User: The target is Ferredoxin-1: MAFVVTDNCIKCKYTDCVEVCPVDCFYEGPNFLVIHPDECIDCALCEPECPAQAIFSEDEVPEDMQEFIQLNAELAEVWPNITEKKDPLPDAEDWDGVKGKLQHLER
The starting binder is a nanobody: EVQLVESGGGLVQTGGSLRLSCTASGSISSMAYMGWYRQVPGTQYELVAGITSKGYIYYEDSVKGRFTISRDNAKNTLYLQMNSLKPEDTGMYYCAGIREGEKSFSWGQGTQVTVSS

Computed backbone of the complex, before any changes:
Amino acid sequence: MAFVVTDNCIKCKYTDCVEVCPVDCFYEGPNFLVIHPDECIDCALCEPECPAQAIFSEDEVPEDMQEFIQLNAELAEVWPNITEKKDPLPDAEDWDGVKGKLQHLER
Amino acid sequence: EVQLVESGGGLVQTGGSLRLSCTASGSISSMAYMGWYRQVPGTQYELVAGITSKGYIYYEDSVKGRFTISRDNAKNTLYLQMNSLKPEDTGMYYCAGIREGEKSFSWGQGTQVTVSS
Repeated sequence: MAFVVTDNCIKCKYTDCVEVCPVDCFYEGPNFLVIHPDECIDCALCEPECPAQAIFSEDEVPEDMQEFIQLNAELAEVWPNITEKKDPLPDAEDWDGVKGKLQHLER
Repeated sequence: EVQLVESGGGLVQTGGSLRLSCTASGSISSMAYMGWYRQVPGTQYELVAGITSKGYIYYEDSVKGRFTISRDNAKNTLYLQMNSLKPEDTGMYYCAGIREGEKSFSWGQGTQVTVSS
């Protein structure tokens, strides 16, 4: 089992979760983060640290966001590793809580 | 691969205290992460408390203020002080962790904690 980054992270990218990950299994795109499912050790530290509440255990991902499970696995293979916290995106607070942001994902 | 051995479990009444210990093979100071997990058989593991080499400490909401995680590098031991125990804290408690540079999580064998009403 692994943890999965879902919709609310898009355009927010707070990165608080990156700081607490002991195995550095996060990978970053322009406006989103993903977790590498094979590198994740299931420690659960990142879930409570996400200000956008966008991180779920794979088996707890809401039914309307199941596509993020495969998306995390795919993007983790092509996006660069991120190991240190960065500033949130400039408009993170304006986008936090907005639904259906997959259409805004930047690859 | 690190070997982890728990001790300190037992039977205690509601309101009582226990201190769990976890001794590691090799140096505990090289552990990137160590944590305490609990499970009632047939359920998922639940993270109770964790500590990283960077100093981050996590507690599950239900144990905040009652449990304290700590490390003693000189004794090569991770502790979980459990105060004000409740029947809901009953379960098998596991020490788990990962050493810097490793890719797989190591688990202890577990120690039983039973809290009677």
How does it sit on the target?

Reply: The predictions give it no settled placement. All structures and outcomes here are computed, not measured. Numbering runs sequentially along each chain, without an antibody scheme.

User: The first round is Y33H, in the binder's CDR1, where the tyrosine has no reliable contacts to report. What does it do to the strength of the complex?

Reply: It is predicted to weaken it. The binder remains unplaced, so contacts cannot say why.

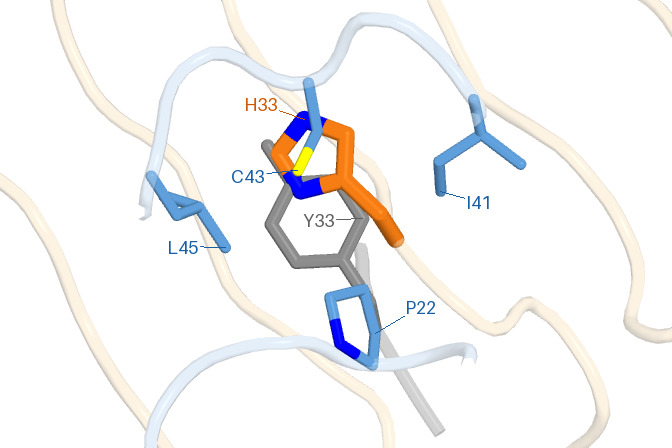
Y33H near target P22, I41, C43 and L45, with the old side chain gray, the new one orange and target residues blue. Only one of the repeated predictions is pictured each time, with dashes for its possible hydrogen bonds; the discussion ignores those that don't recur across predictions.

User: Comment on whether Y56T, at a CDR2 position with no known partner, favours binding.

Reply: It disfavours predicted binding. Again there is no dependable pose to interpret.

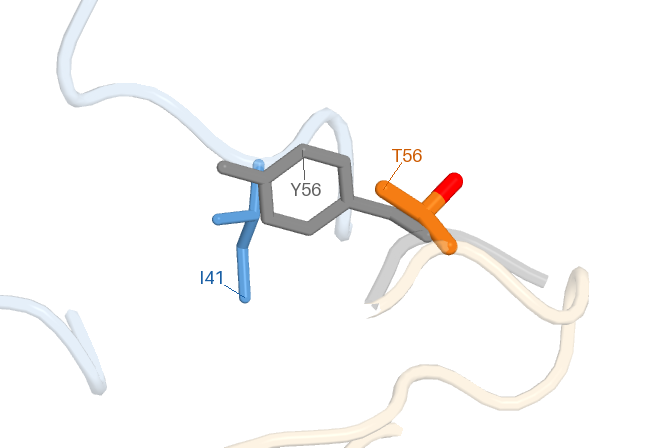
Y56T and target I41, with the old binder laid onto the new pose.

User: F105, in CDR3, also lacks defined contacts. Is F105L harmful or helpful?

Reply: Very helpful in the predictions, and it becomes the current lead. The binder now settles into place with L105 against target I41. A smaller aliphatic side chain may fit there better than a rigid ring.

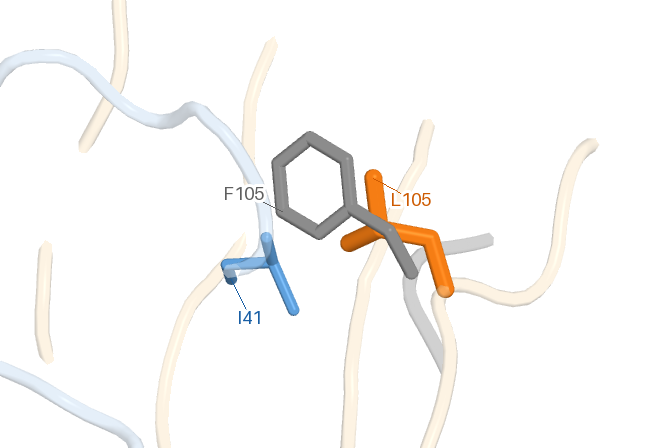
F105L beside target I41.

User: Suppose Y33F+Y58S+L105M were introduced. Y33 rests on target P22, I41, C43 and L45, Y58 in CDR2 on target A44 and L45, and L105 on target I41. What would happen?

Reply: Predicted binding would weaken. M105 keeps target I41, but F33 loses it, and S58 only grazes target L45 and P48. Elsewhere, new hydrogen bonds accompany lost packing. Reduced hydrophobic cover may be the cost, though no single change can be blamed.

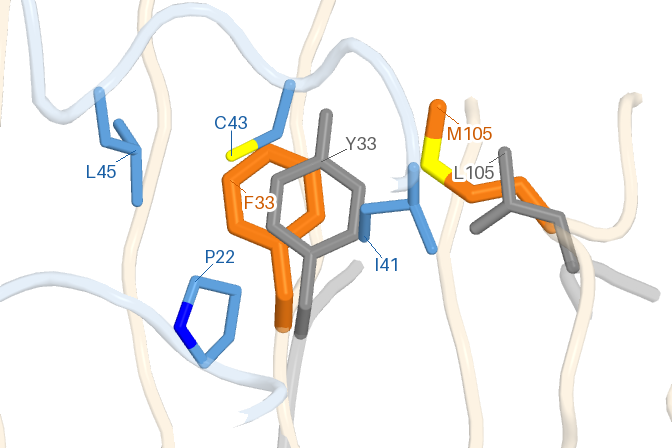
Y33F and L105M near target P22, I41, C43 and L45.

User: Quick question: does Y33V, replacing the ring on that same patch, make it bind better?

Reply: No, it is predicted to bind far worse. The pose becomes uncertain, probably because valine is too short to span the patch.

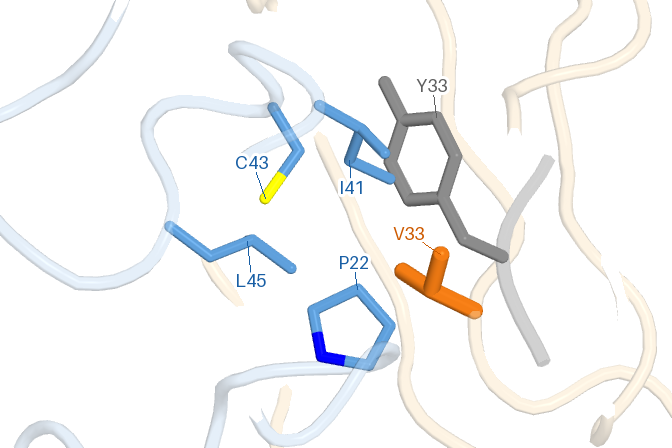
Y33V with target P22, I41, C43 and L45.

User: L105 leans on target I41. Does L105Q weaken or strengthen the association?

Reply: It weakens the modelled association. Glutamine still reaches target I41, but a polar amide is presumably a poorer partner for that hydrocarbon side chain.

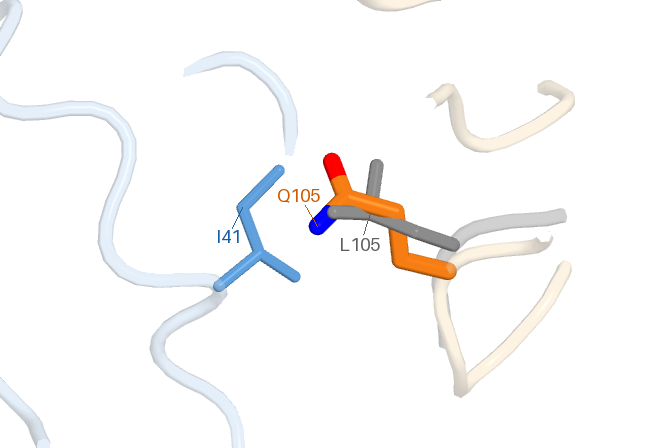
L105Q beside target I41.

User: A32, in CDR1, lies against target P22. What does A32L do to the complex?

Reply: It is predicted to strengthen it, and joins the current lead. L32 itself only brushes target P22 and V23. Binder Y37 gains a hydrogen bond to the backbone of target C43, and binder L47 shifts from C43 to target A44 and L45, while binder Y33 and T52 lose some packing. The benefit may come from reseating the binder.

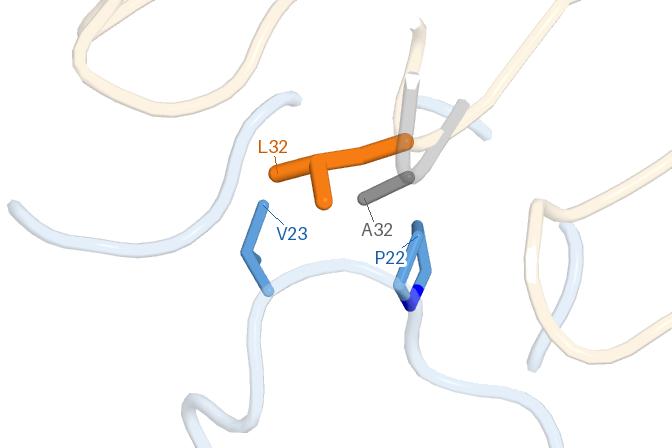
A32L near target P22 and V23.

User: Y56 has no consistent partner, Y58 covers target L45 and P48, and K103 in CDR3 skims target I41. Does Y56F+Y58W+K103R favour binding?

Reply: It strongly disfavours predicted binding. F56 meets target V20, L45 and E49, and R103 still skims I41. W58 loses target P48, and binder L47 loses target A44. The bulky tryptophan might disturb the fit, but these changes are not separated.

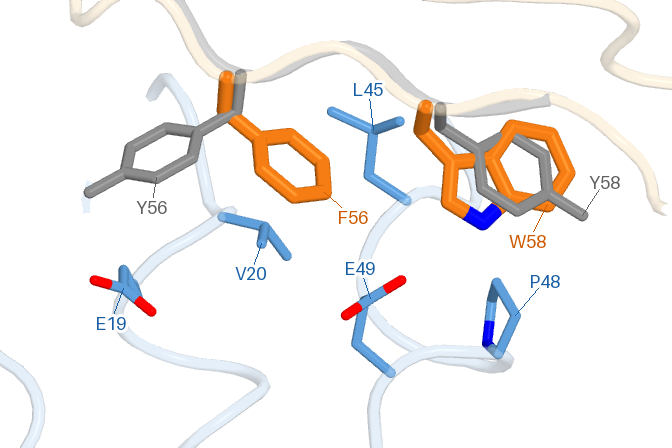
Y56F and Y58W among target E19, V20, L45, P48 and E49.

User: Y33 now covers target P22, C43 and L45. T52, in CDR2, lightly touches target V20, P22 and L45, and Y56 holds nothing steadily. Is Y33H+T52V+Y56I harmful or helpful?

Reply: Harmful, by prediction. H33 loses target C43, V52 loses target P22, and I56 rests on target E19. Binder K54 also loses its salt bridge to target D24. Any of these could contribute.

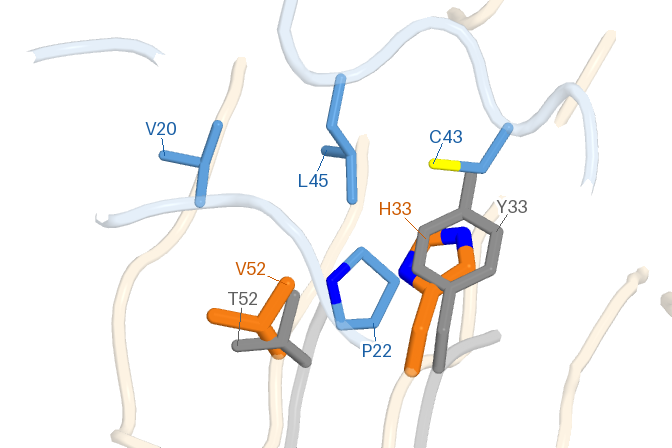
Y33H and T52V near target V20, P22, C43 and L45.

User: Suppose K54R were made in CDR2, where the lysine pairs with target D24. What would happen?

Reply: Predicted binding would change little, so the current lead stays. Arginine keeps the salt bridge and adds a hydrogen bond to the backbone of target C21. Either positive side chain seems sufficient.

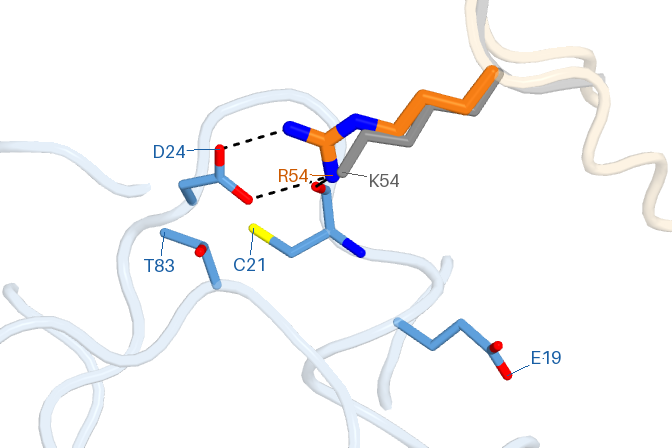
K54R with target E19, C21, D24 and T83.

User: S104, in CDR3, just grazes target I41. Does S104N improve binding?

Reply: No, predicted binding stays about the same, and the change is not kept. N104 has no steady contact, suggesting the serine's light touch contributes little.

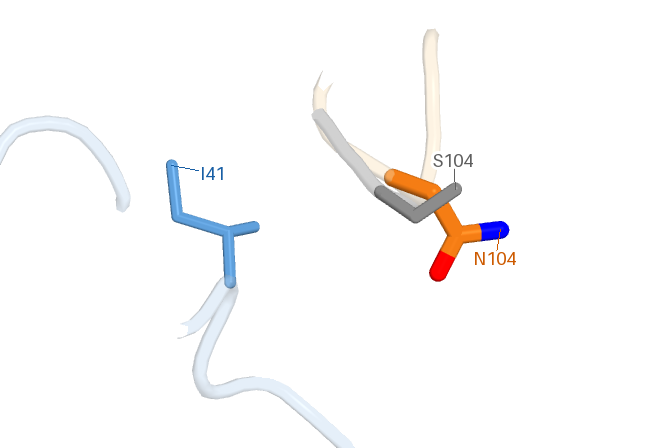
S104N near target I41.

User: Y56 still lacks a steady partner. Does Y56T weaken or strengthen the association in the current lead?

Reply: It weakens it in the predictions, as it does in the starting design. T56 does settle against target V20, so the contacts do not explain the drop.

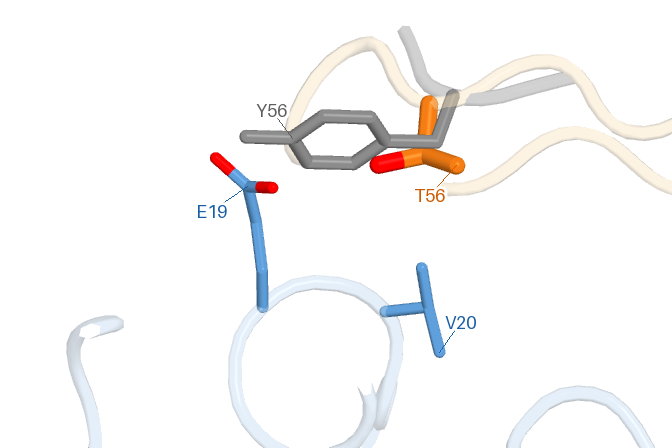
Y56T with target E19 and V20.

User: K54 pairs with target D24, I98 in CDR3 presses on target I41, and S104 brushes I41. What does K54R+I98A+S104R do to the complex?

Reply: It strengthens the predicted complex, and all three changes enter the current lead. R54 bonds to target D24 and the C21 backbone, while A98 and R104 only skim target I41. Binder Y33 regains target I41, binder T52 regains target P22, and binder Y56 meets target L45. Trimming position 98 may allow closer seating, and added positive charge may suit this acidic target. K54R alone is neutral, and neither of the others is isolated.

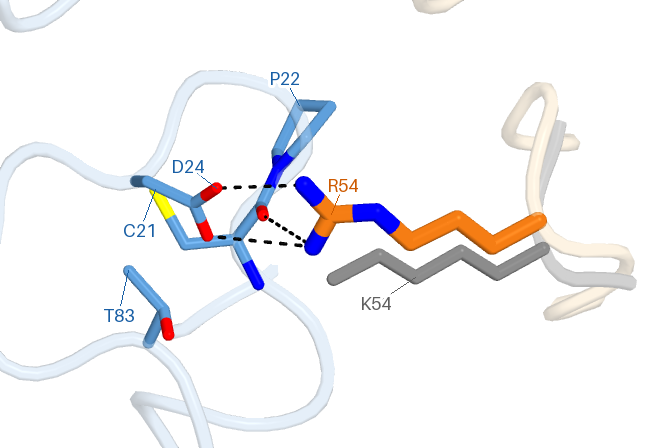
K54R with target C21, P22, D24 and T83.

User: Y33 again spans target P22, I41, C43 and L45. Comment on whether Y33K favours binding.

Reply: It heavily disfavours predicted binding. The binder loses its defined placement. Lysine has length, but likely brings a charge into a nonpolar patch without supplying the ring's broad face.

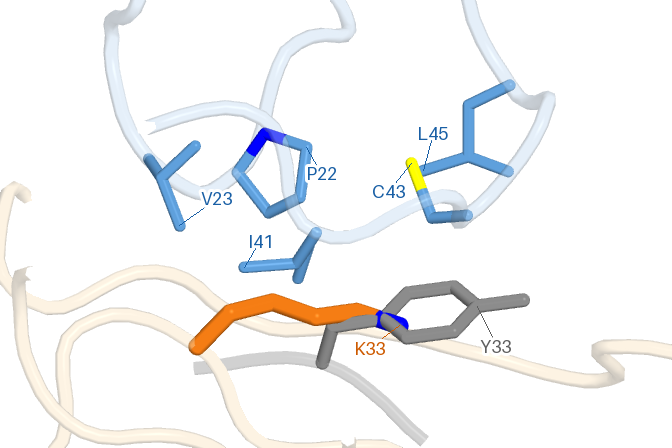
Y33K near target P22, V23, I41, C43 and L45.

User: Y56 now lies on target V20 and L45 and hydrogen-bonds to target E49. Is Y56S harmful or helpful?

Reply: Harmful to the modelled complex. S56 gives up those contacts and only grazes target E19. Serine keeps a hydroxyl but apparently lacks the reach and packing surface.

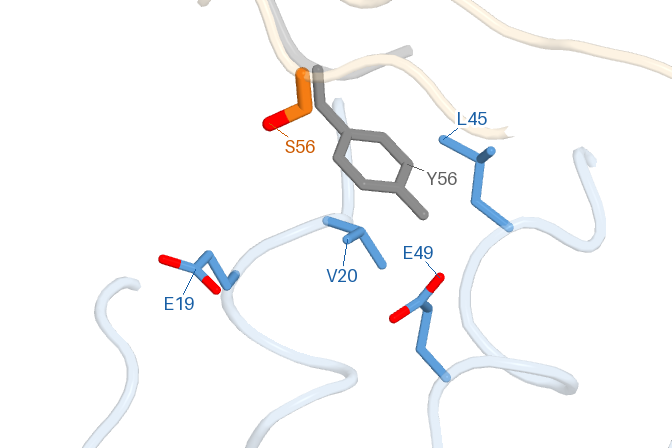
Y56S among target E19, V20, L45 and E49.

User: Suppose L105I were introduced, where the leucine sits on target I41. What would happen?

Reply: Probably little change in predicted binding, so leucine stays. I105 touches target I41 and C43 and forms a backbone-to-backbone hydrogen bond with I41. Binder R104 gains packing on I41 and a hydrogen bond to the target C40 backbone, but binder Y33 loses I41. These shifts may cancel out.

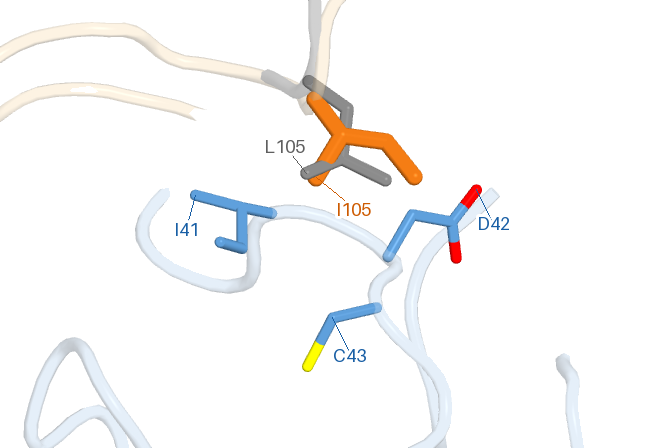
L105I beside target I41, D42 and C43.

User: Y56 still engages target V20, L45 and E49. Does Y56K weaken or strengthen the association?

Reply: It is predicted to weaken it. K56 instead lies against target E19 and forms a salt bridge with it, while binder Q44 loses its hydrogen bond to target E60. An exposed charge pair seems a poor trade for the tyrosine.

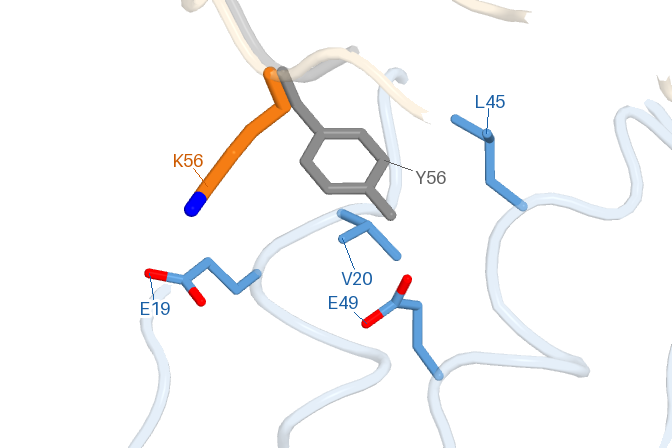
Y56K among target E19, V20, L45 and E49.

User: Which design comes out best overall?

Reply: The one carrying A32L+K54R+I98A+S104R+F105L, predicted to bind far better than the start, with a well-defined interface.
Its sequence is: EVQLVESGGGLVQTGGSLRLSCTASGSISSMLYMGWYRQVPGTQYELVAGITSRGYIYYEDSVKGRFTISRDNAKNTLYLQMNSLKPEDTGMYYCAGAREGEKRLSWGQGTQVTVSS

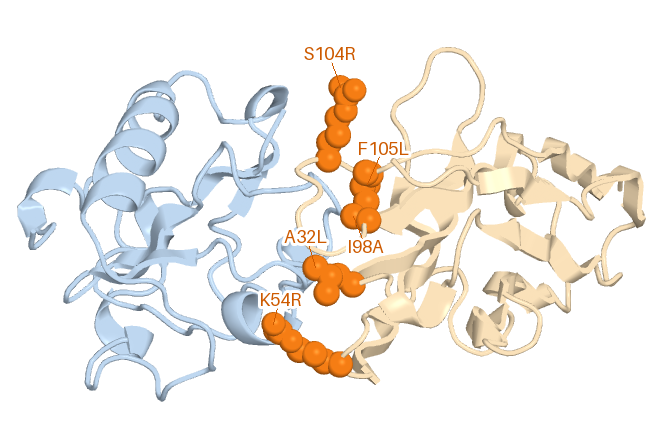
The whole final complex, with the target pale blue, the binder pale orange and side chains differing from the start as orange spheres.

User: What does this target want from a binder?

Reply: The predictions favour covering the largely nonpolar patch around target P22, I41, C43 and L45. On the binder, that means tyrosine at 33 across its middle and a branched aliphatic residue, leucine or isoleucine, at 105 against I41. Binder Y58, T52 and framework L47 extend the packing, and leucine beats alanine at 32, perhaps indirectly.

Around the edge, they favour tyrosine at binder 56, reaching target V20, L45 and E49, and lysine or arginine at 54, facing target D24. Framework Y37 and Q44 add hydrogen bonds to the target's C43 backbone and E60. A98 and R104 are supported only as part of a combination.

The predictions argue against valine, lysine or histidine at binder 33, phenylalanine or glutamine at 105, and serine, threonine or lysine at 56. They also caution against counting on an extra hydrogen bond or salt bridge, especially when it costs packing.